Scientist: An aspartate sits on a helix of the target, ringed by hydrogen-bonding side chains from a nanobody's CDR2. The target is a phage integrase N-terminal SAM-like domain-containing protein from Peribacillus, possibly just one domain of it.

The target sequence is: MLIKDLLKEFSFDLQIKNYSKRTIESYKYNIDQLIMFLDKQHEISDIEDVSSLHIKRFVQYQLEIGNKSNYINTIIKSVRAFYGYLVSEE

The starting nanobody is: QVQLVESGGGSVQAGGSLRLSCAASGSISNYYQMGWFRQAPGKEREGVAALMVVTGNAYYADSVKGRFTVSLDNAKNTVYLQMNSLKPEDTALYYCAAATPLPAPPFQQSRFAYWGQGTQVTVSA

A model of the two together, with the target as the first chain:
């Protein structure tokens, strides 16, 4: 199942739960960064191919391109919320 | 290395529409984000719209939401900015740009390595 399609489903769930447009855009952008990283660095587009090591490398990539820890922590929170959603919808 | 060439600028009355094009010499799929920026005289350059290349998700400045739409035509290797309901404050030199590392947040200009020469948009009252 494509990660980008799951992001659309997650975004719709946030809308149903009355999250603000700005909050939804922030989550979308943070997960978009993960999707872009997986595609460009690992040629991964399916959620089934993503491992915990890929997430660790994504965090390392964020440090390498010069993002600060506070910003990276907000991305990690978004990624955890996304996976929490995916697990709850099993 | 990509070269970006903007076109479609011009003069229009308030309430009108224009469509900007950004033709890329190299594959857009090589970049993380394509962006549109603008700079009015005496003002700092600001982000207008951004497109995430793989997902197709678009992000907009608050001042243009609902009026502007960014899109990509992969076959023509071209990014568009459809500008509707134009206002005098939209008058600016508009730039297309490409990012190789991800901008954080959207429109982080320092992450955009490649820039076009710009196309002028003038909106009269």
């Amino acid at each position: 199942m494509l990660i980008k399609d799951l992001l659309k489903e997650f975004s719709f769930d946030l809308q149903i739960k009355n999250y603000s447009k700005r909050t939804i855009e922030s989550y979308k952008y943070n997960i978009d960064q993960l999707i872009m990283f997986l595609d460009k660095q690992h040629e991964i587009s399916d959620i089934e191919d993503v491992s915990s090591l890929h997430i660790k490398r994504f965090v390392q990539y964020q440090l390498e391109i010069g993002n600060k820890s506070n910003y990276i922590n907000t991305i990690i929170k978004s990624v955890r919320a996304f996976y929490g959603y995916l697990v709850s919808e099993e | 290395q990509v070269q970006l060439v903007e076109s479609g600028g011009g003069s229009v009355q308030a309430g009108g529409s224009l469509r900007l094009s950004c033709a890329a010499s190299g594959s857009i799929s090589n970049y993380y984000q394509m962006g549109w920026f603008r700079q009015a005289p005496g003002k700092e350059r600001e982000g207008v719209a951004a497109l995430m290349v793989v997902t197709g998700n678009a992000y907009y400045a608050d001042s243009v939401k609902g009026r502007f739409t960014v899109s990509l035509d992969n076959a023509k290797n071209t990014v568009y900015l459809q500008m509707n309901s134009l206002k005098p404050e939209d008058t600016a030199l508009y730039y297309c740009a490409a990012a190789t590392p991800l901008p954080a947040p959207p429109f982080q200009q320092s992450r955009f390595a490649y820039w076009g020469q710009g196309t002028q948009v003038t909106v009269s009252a």

Numbering is sequential along each chain, with no antibody scheme. How does the binder sit?

Colleague: Its Thr55, Asn57 and Tyr59 surround that aspartate, target Asp32. CDR1 lies against target Met36 and Lys40, while CDR3 reaches target Tyr29, Ile65 and Tyr71. These structures, like every gain, loss or tie I describe, are computed rather than measured.

Scientist: Call the best design so far the incumbent, with each mutant built on it. Does the mutant with threonine in place of Ala58 bind more tightly?

Colleague: No, less tightly, by prediction. Neither residue at this CDR2 position keeps hold of the target. Binder Pro105 gains a contact with target Tyr71, so the contacts don't explain the loss.

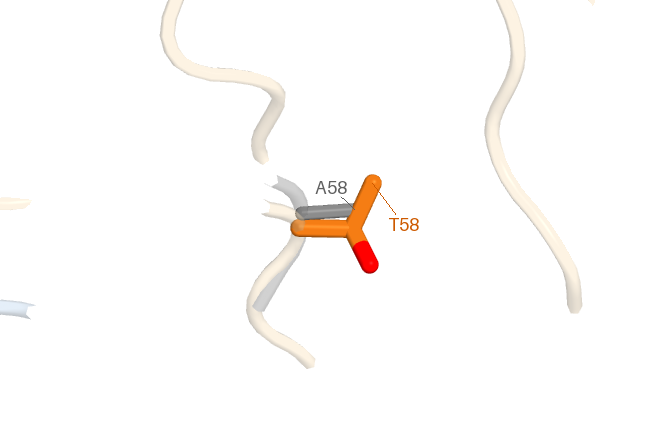
Threonine (orange) in place of Ala58 (gray), with no target residue, blue in other close-ups, near enough to draw. In every panel, a dashed line is a polar contact in that particular model; only those that persist from model to model count as bonds in the text.

Scientist: Does arginine in place of Tyr32 make the binder stick better?

Colleague: No, predicted binding gets worse. Arginine still rests on target Met36 and Lys40, but the CDR1 tyrosine's hydrogen bond to target Gln41 is gone, which may account for the drop.

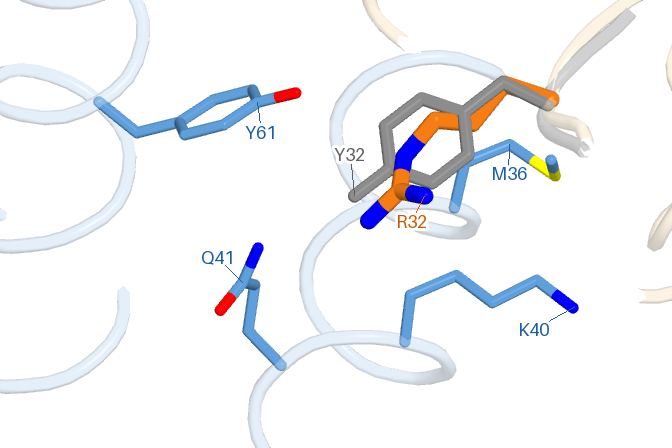
Arginine in place of Tyr32, with target Met36, Lys40 and Gln41.

Scientist: Rate arginine in place of Leu102: helps, hurts or neutral?

Colleague: It hurts predicted binding. This CDR3 leucine lies against target Gln33 and Met36, whereas arginine meets target Ile65 instead. A long, charged side chain probably suits the leucine's spot poorly.

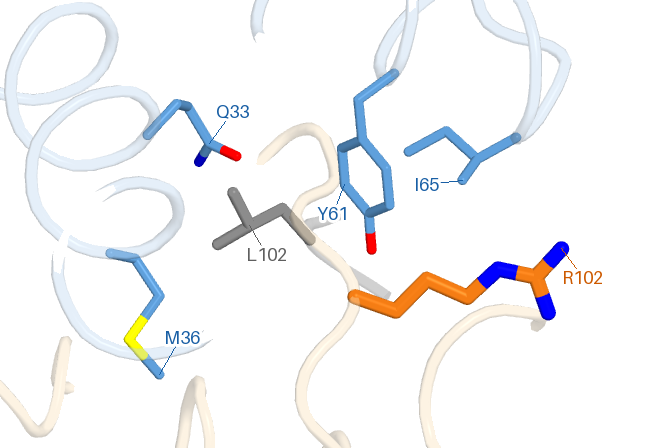
Arginine in place of Leu102, with target Gln33, Met36 and Ile65.

Scientist: Would aspartate in place of Tyr32 be preferred over the incumbent?

Colleague: No, the incumbent is predicted to bind far better. Aspartate keeps target Met36 but loses Lys40 and Gln41, though binder Pro103 picks up a contact with that methionine. Taken with the arginine mutant, this suggests that both the tyrosine's bulk and its hydrogen bond matter.

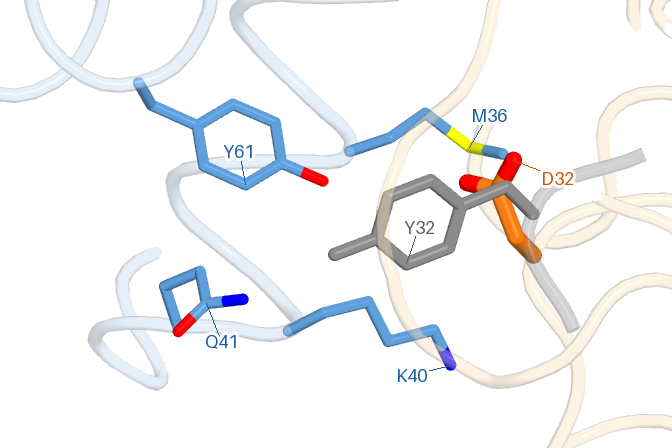
Aspartate in place of Tyr32, with target Met36, Lys40 and Gln41.

Scientist: With phenylalanine in place of Tyr31, does the nanobody bind more tightly?

Colleague: No, less tightly in the model. This CDR1 tyrosine only grazes target Met36 and Lys40, and phenylalanine grazes just the lysine. Such faint contacts offer little explanation.

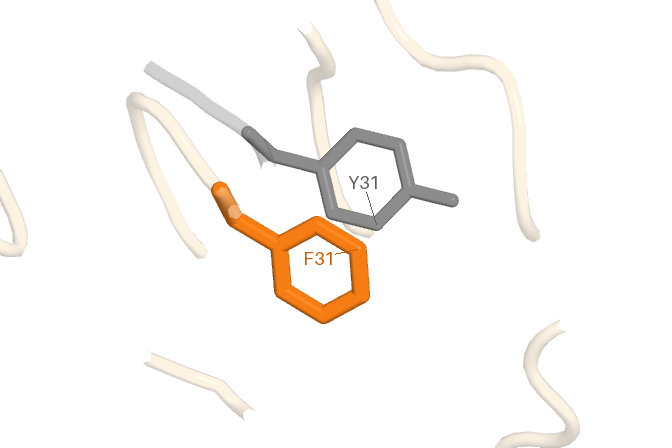
Phenylalanine in place of Tyr31, with no target residue near enough to draw.

Scientist: Take phenylalanine in place of Tyr31, glycine in place of Pro101 and serine in place of Ala104 together. Does that stick better?

Colleague: Yes, predicted binding improves, and this becomes the incumbent. Alanine merely leaned on target Tyr71, but serine hydrogen-bonds to target Gln33, Gln62, Asn67 and Tyr71. Glycine gives up the proline's contact with target Ile65, and Phe31 stays peripheral. A small hydroxyl among polar partners is a plausible source of the gain, though this mutant cannot separate the mutations.

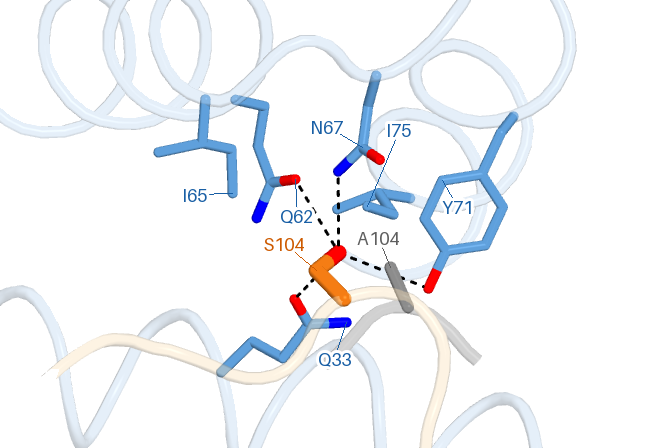
Serine in place of Ala104, with target Gln33, Gln62, Asn67 and Tyr71.

Scientist: How do you rate serine in place of Asn57?

Colleague: It hurts predicted binding badly. Serine still hydrogen-bonds to target Asp32, but loses the asparagine's packing against target Lys28 and Asp32. Apparently the side chain has to fill the space as well as make the bond.

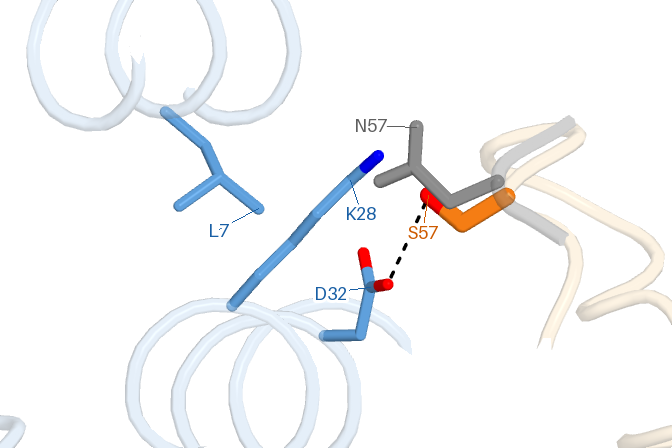
Serine in place of Asn57, with target Leu7, Lys28 and Asp32.

Scientist: Would alanine in place of Thr55 be preferred for engaging the target?

Colleague: No, the incumbent is expected to bind far better. Threonine hydrogen-bonds to target Asp32 and nestles against it and Ile35. The mutant has no reliable modelled position, so I can only infer that the missing hydroxyl and methyl matter.

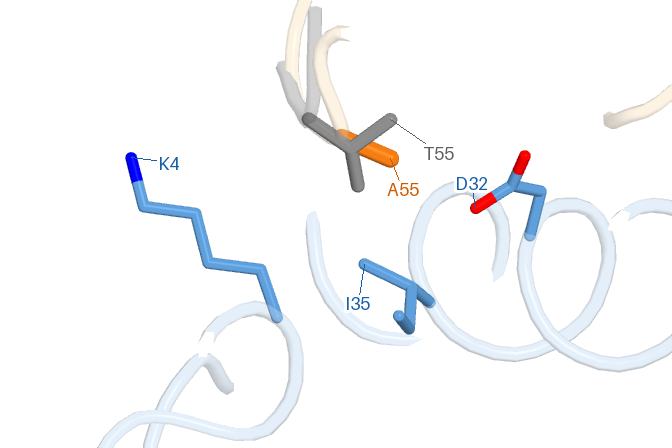
Alanine in place of Thr55, with target Lys4, Asp32 and Ile35.

Scientist: Is binding tighter with tyrosine in place of Phe31, tyrosine in place of Ser104 and aspartate in place of Pro105?

Colleague: No, it is predicted to be weaker. Tyr104 touches target Tyr71 but lacks the serine's hydrogen bonds. Asp105 trades the proline's contact with that ring for a backbone hydrogen bond to target Tyr29. Position 31 remains marginal, so I suspect the CDR3 mutations.

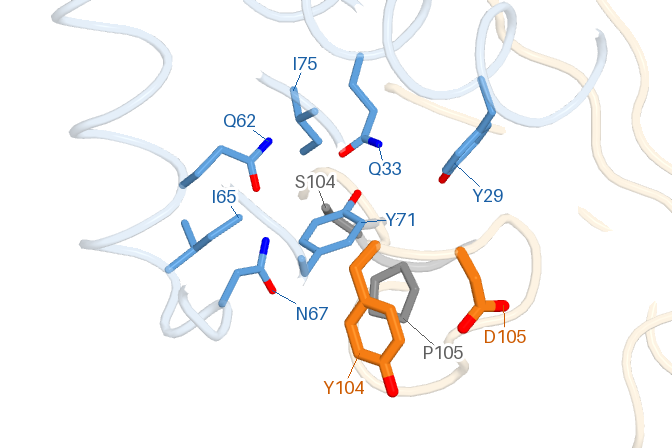
Tyrosine in place of Ser104 and aspartate in place of Pro105, with target Tyr29, Asn67 and Tyr71.

Scientist: Do lysine in place of Thr55, threonine in place of Tyr59 and glycine in place of Leu102 make it stick better?

Colleague: No, computed binding is far worse, and the complex is too uncertain to read. In the incumbent, Thr55 and Tyr59 hydrogen-bond to target Asp32, while Leu102 rests on target Gln33 and Tyr61. Both patches are probably disturbed, but I can't apportion the blame.

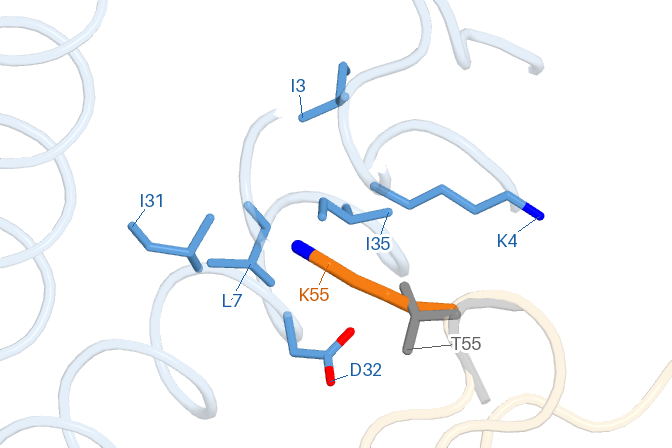
Lysine in place of Thr55, laid onto the incumbent's pose, with target Lys4, Asp32 and Ile35.

Scientist: Does proline in place of Gln109 help, hurt or do nothing?

Colleague: It helps predicted binding and is carried forward. Neither residue has a lasting contact with the target. Elsewhere, binder Leu102 reaches target Phe58, and binder Gln33 loses its hydrogen bond to target Tyr29. Proline restricts the backbone and may favor a useful CDR3 shape, but that is inference.

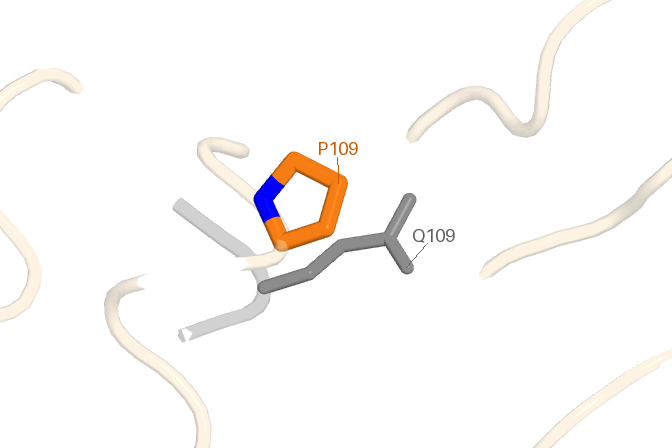
Proline in place of Gln109, with no target residue near enough to draw.

Scientist: On this background, would threonine in place of Ala58 be preferred?

Colleague: No, predicted binding is about the same, so alanine stays. Again, neither residue engages the target steadily. The earlier penalty seems to depend on the surrounding sequence.

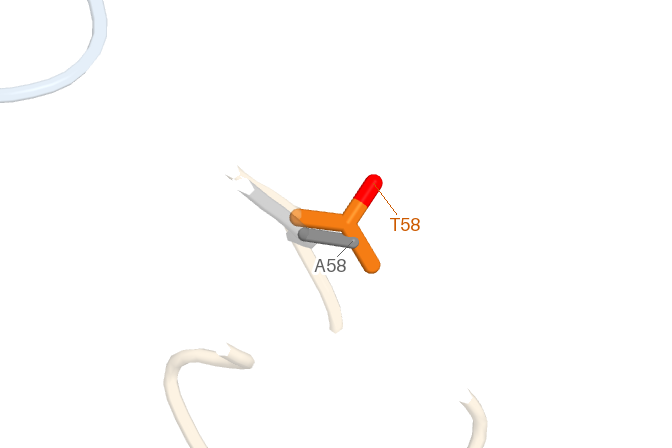
Threonine in place of Ala58, with no target residue near enough to draw.

Scientist: Does the mutant with asparagine in place of Thr100 bind more tightly than the incumbent?

Colleague: Yes, more tightly by prediction, and it takes over. This CDR3 position has no persistent target contact before or after, but binder Gln33 regains its hydrogen bond to target Tyr29. The effect is probably indirect, perhaps through how the loop settles.

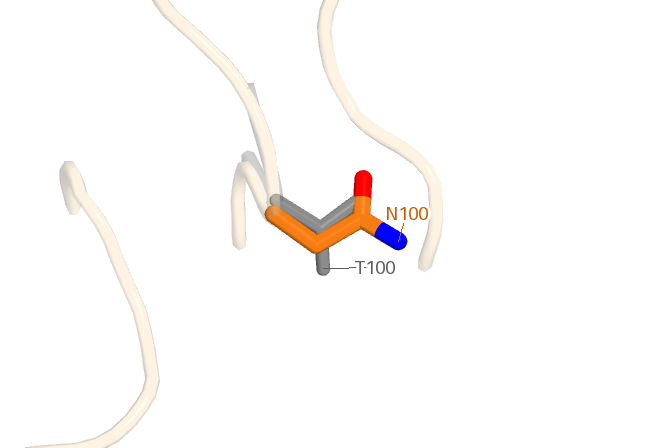
Asparagine in place of Thr100, with no target residue near enough to draw.

Scientist: Does serine in place of Pro105 improve the binder's grip?

Colleague: No, modelled binding is much worse. Proline lies against target Tyr71, whereas serine makes a backbone hydrogen bond to target Tyr29. Binder Leu102 also leaves target Phe37 and Phe58 for Met36. The proline ring may both supply packing and hold the loop so that the leucine reaches those aromatics.

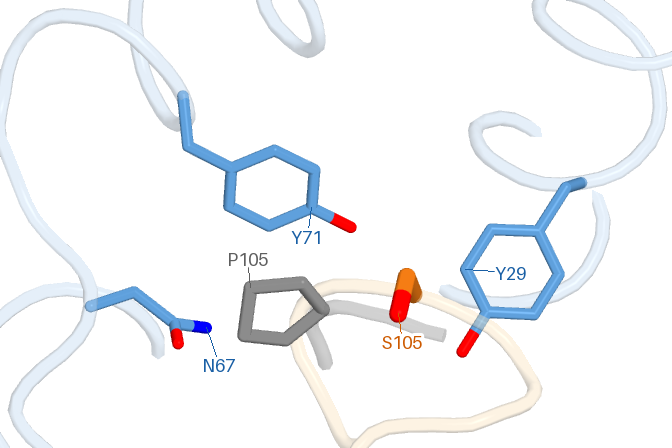
Serine in place of Pro105, with target Tyr29, Asn67 and Tyr71.

Scientist: Rate this combination: threonine in place of Val54, alanine in place of Ser104 and glycine in place of Pro105.

Colleague: It hurts predicted binding severely. In CDR2, Thr54 keeps the valine's contacts with target Met36 and Asp39 and adds a hydrogen bond to the latter. However, Ala104 loses the serine's polar network, and Gly105 exchanges ring packing for backbone hydrogen bonds to target Tyr29 and Tyr71. The CDR3 losses plausibly outweigh the new bonds, though Thr54 is untested alone.

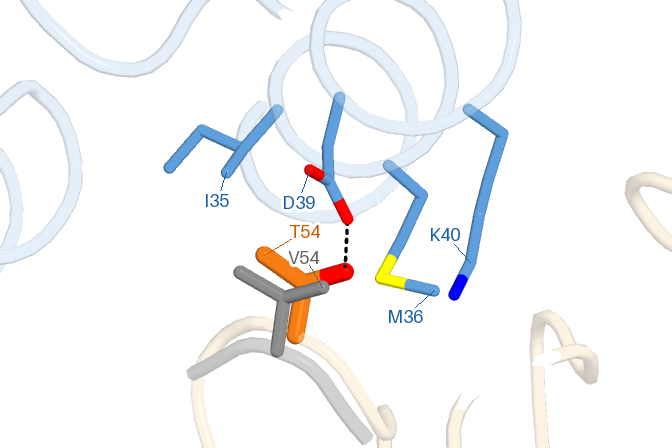
Threonine in place of Val54, with target Met36 and Asp39.

Scientist: Would tyrosine in place of Ser104, by itself, be preferred?

Colleague: No, the incumbent's predicted binding is far better. Tyrosine lies against target Tyr71 without any of the serine's hydrogen bonds, and binder Leu102 loses target Phe58. The ring presumably carries its hydroxyl too far out to meet the same partners.

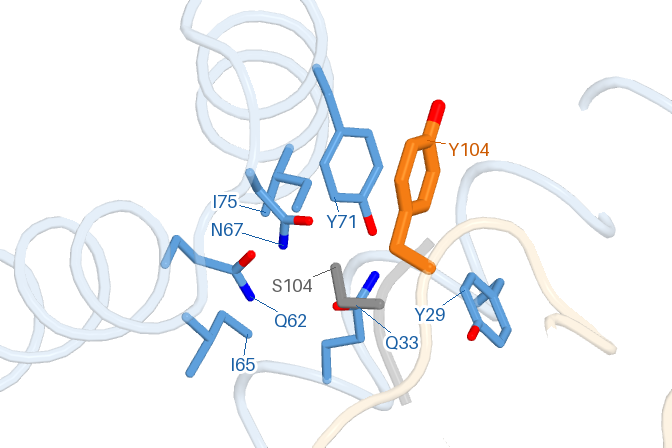
Tyrosine in place of Ser104, with target Gln33, Gln62, Asn67 and Tyr71.

Scientist: Does it bind more tightly with tryptophan in place of Tyr32, lysine in place of Met52 and threonine in place of Ser104?

Colleague: No, far less tightly by prediction, with no trustworthy arrangement on the target. The incumbent's Met52, in CDR2, fits against target Tyr29, Asp32 and Met36, where burying a lysine may be costly. Tryptophan lacks the hydroxyl suited to target Gln41, and threonine might crowd the serine's site. Any of them could contribute.

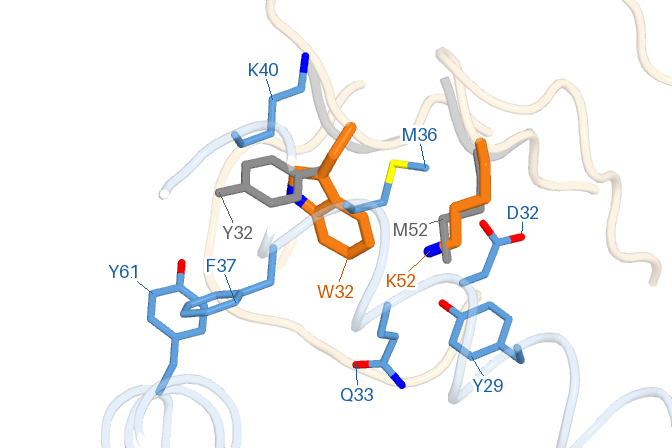
Tryptophan in place of Tyr32 and lysine in place of Met52, laid onto the incumbent's pose, with target Tyr29, Asp32, Met36 and Lys40.

Scientist: Does it stick better with leucine in place of Asn57, tyrosine in place of Leu102 and aspartate in place of Arg111?

Colleague: No, expected binding is far worse, and the new contacts are uncertain. Leucine's side chain cannot hydrogen-bond to target Asp32, and tyrosine may fit poorly beside target Phe37, Phe58 and Tyr61. Aspartate cannot donate the hydrogen bonds that CDR3's Arg111 makes to target Asn67 and the Ile65 backbone. Their separate costs are unknown.

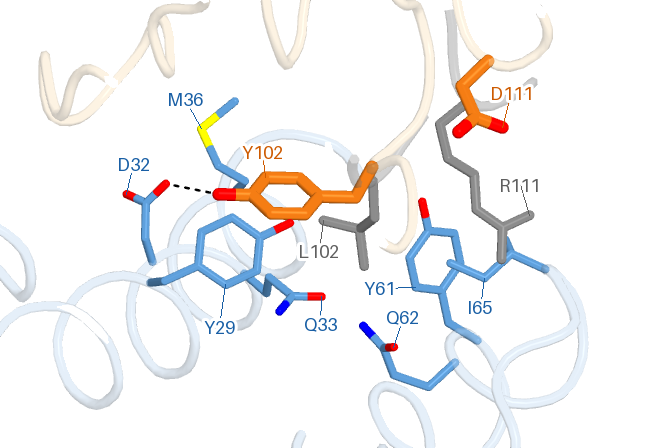
Tyrosine in place of Leu102 and aspartate in place of Arg111, with target Gln33, Tyr61 and Ile65.

Scientist: And alanine in place of Ser104 alone: helps, hurts or neutral?

Colleague: It hurts predicted binding greatly. Alanine only brushes target Tyr29, Asn67 and Tyr71, and the serine's hydrogen bonds disappear. Since the mutation removes just a hydroxyl, it strongly suggests that this group anchors the loop.

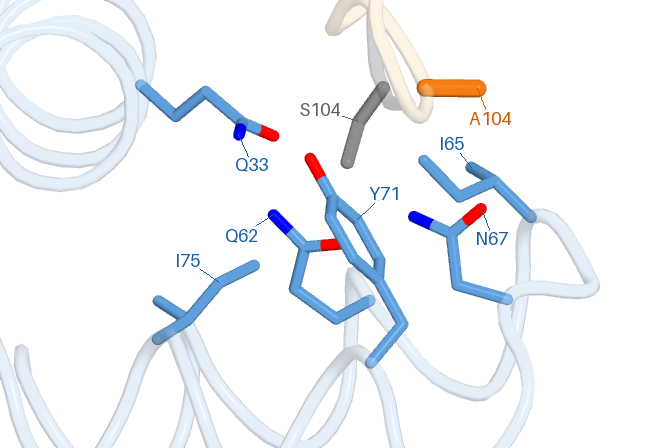
Alanine in place of Ser104, with target Gln33, Gln62, Asn67 and Tyr71.

Scientist: Which design comes out best overall?

Colleague: The one with phenylalanine in place of Tyr31, asparagine in place of Thr100, glycine in place of Pro101, serine in place of Ala104 and proline in place of Gln109. It is predicted to bind far better than the start, with a confidently modelled interface. Phe31 now makes a backbone hydrogen bond to target Lys40, although that mutation alone is unfavorable on the starting design.

Its sequence is: QVQLVESGGGSVQAGGSLRLSCAASGSISNFYQMGWFRQAPGKEREGVAALMVVTGNAYYADSVKGRFTVSLDNAKNTVYLQMNSLKPEDTALYYCAAANGLPSPPFQPSRFAYWGQGTQVTVSA

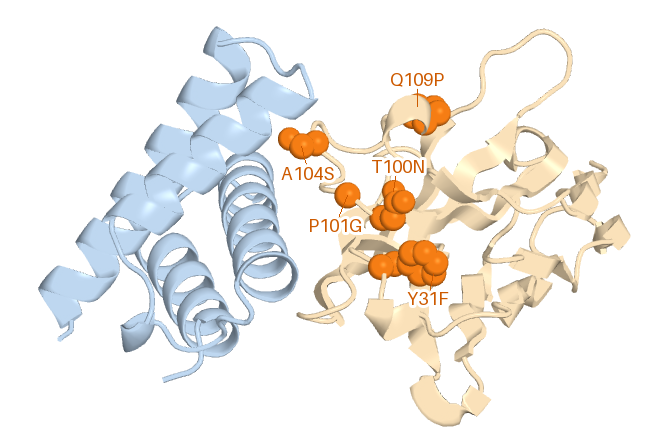
The final complex, with the target pale blue, the binder pale orange and side chains that differ from the start as orange spheres.

Scientist: So what does this target want from a binder?

Colleague: Around target Asp32, the predictions favor side chains that both hydrogen-bond and pack: binder Thr55 and Asn57, alongside Tyr59 and the nonpolar Met52, which are only varied in combinations. Binder Tyr32 supplies a ring for target Met36 and Lys40 and a hydroxyl for Gln41. Framework Asp62 and Lys65 form salt bridges with target Arg22 and Glu25, but their worth is untested.

In CDR3, the predictions favor a small hydroxyl at 104 for target Gln33, Gln62, Asn67 and Tyr71, proline at 105 against that tyrosine, and leucine at 102 among target Phe37, Phe58 and Tyr61. Binder Arg111 adds hydrogen bonds nearby, while Asn100 and Pro109 seem to help indirectly.

They disfavor the charged replacements tried at binder positions 32 and 102, smaller side chains at 55 and 57, alanine or tyrosine at 104, and giving up Pro105, even for a new backbone hydrogen bond.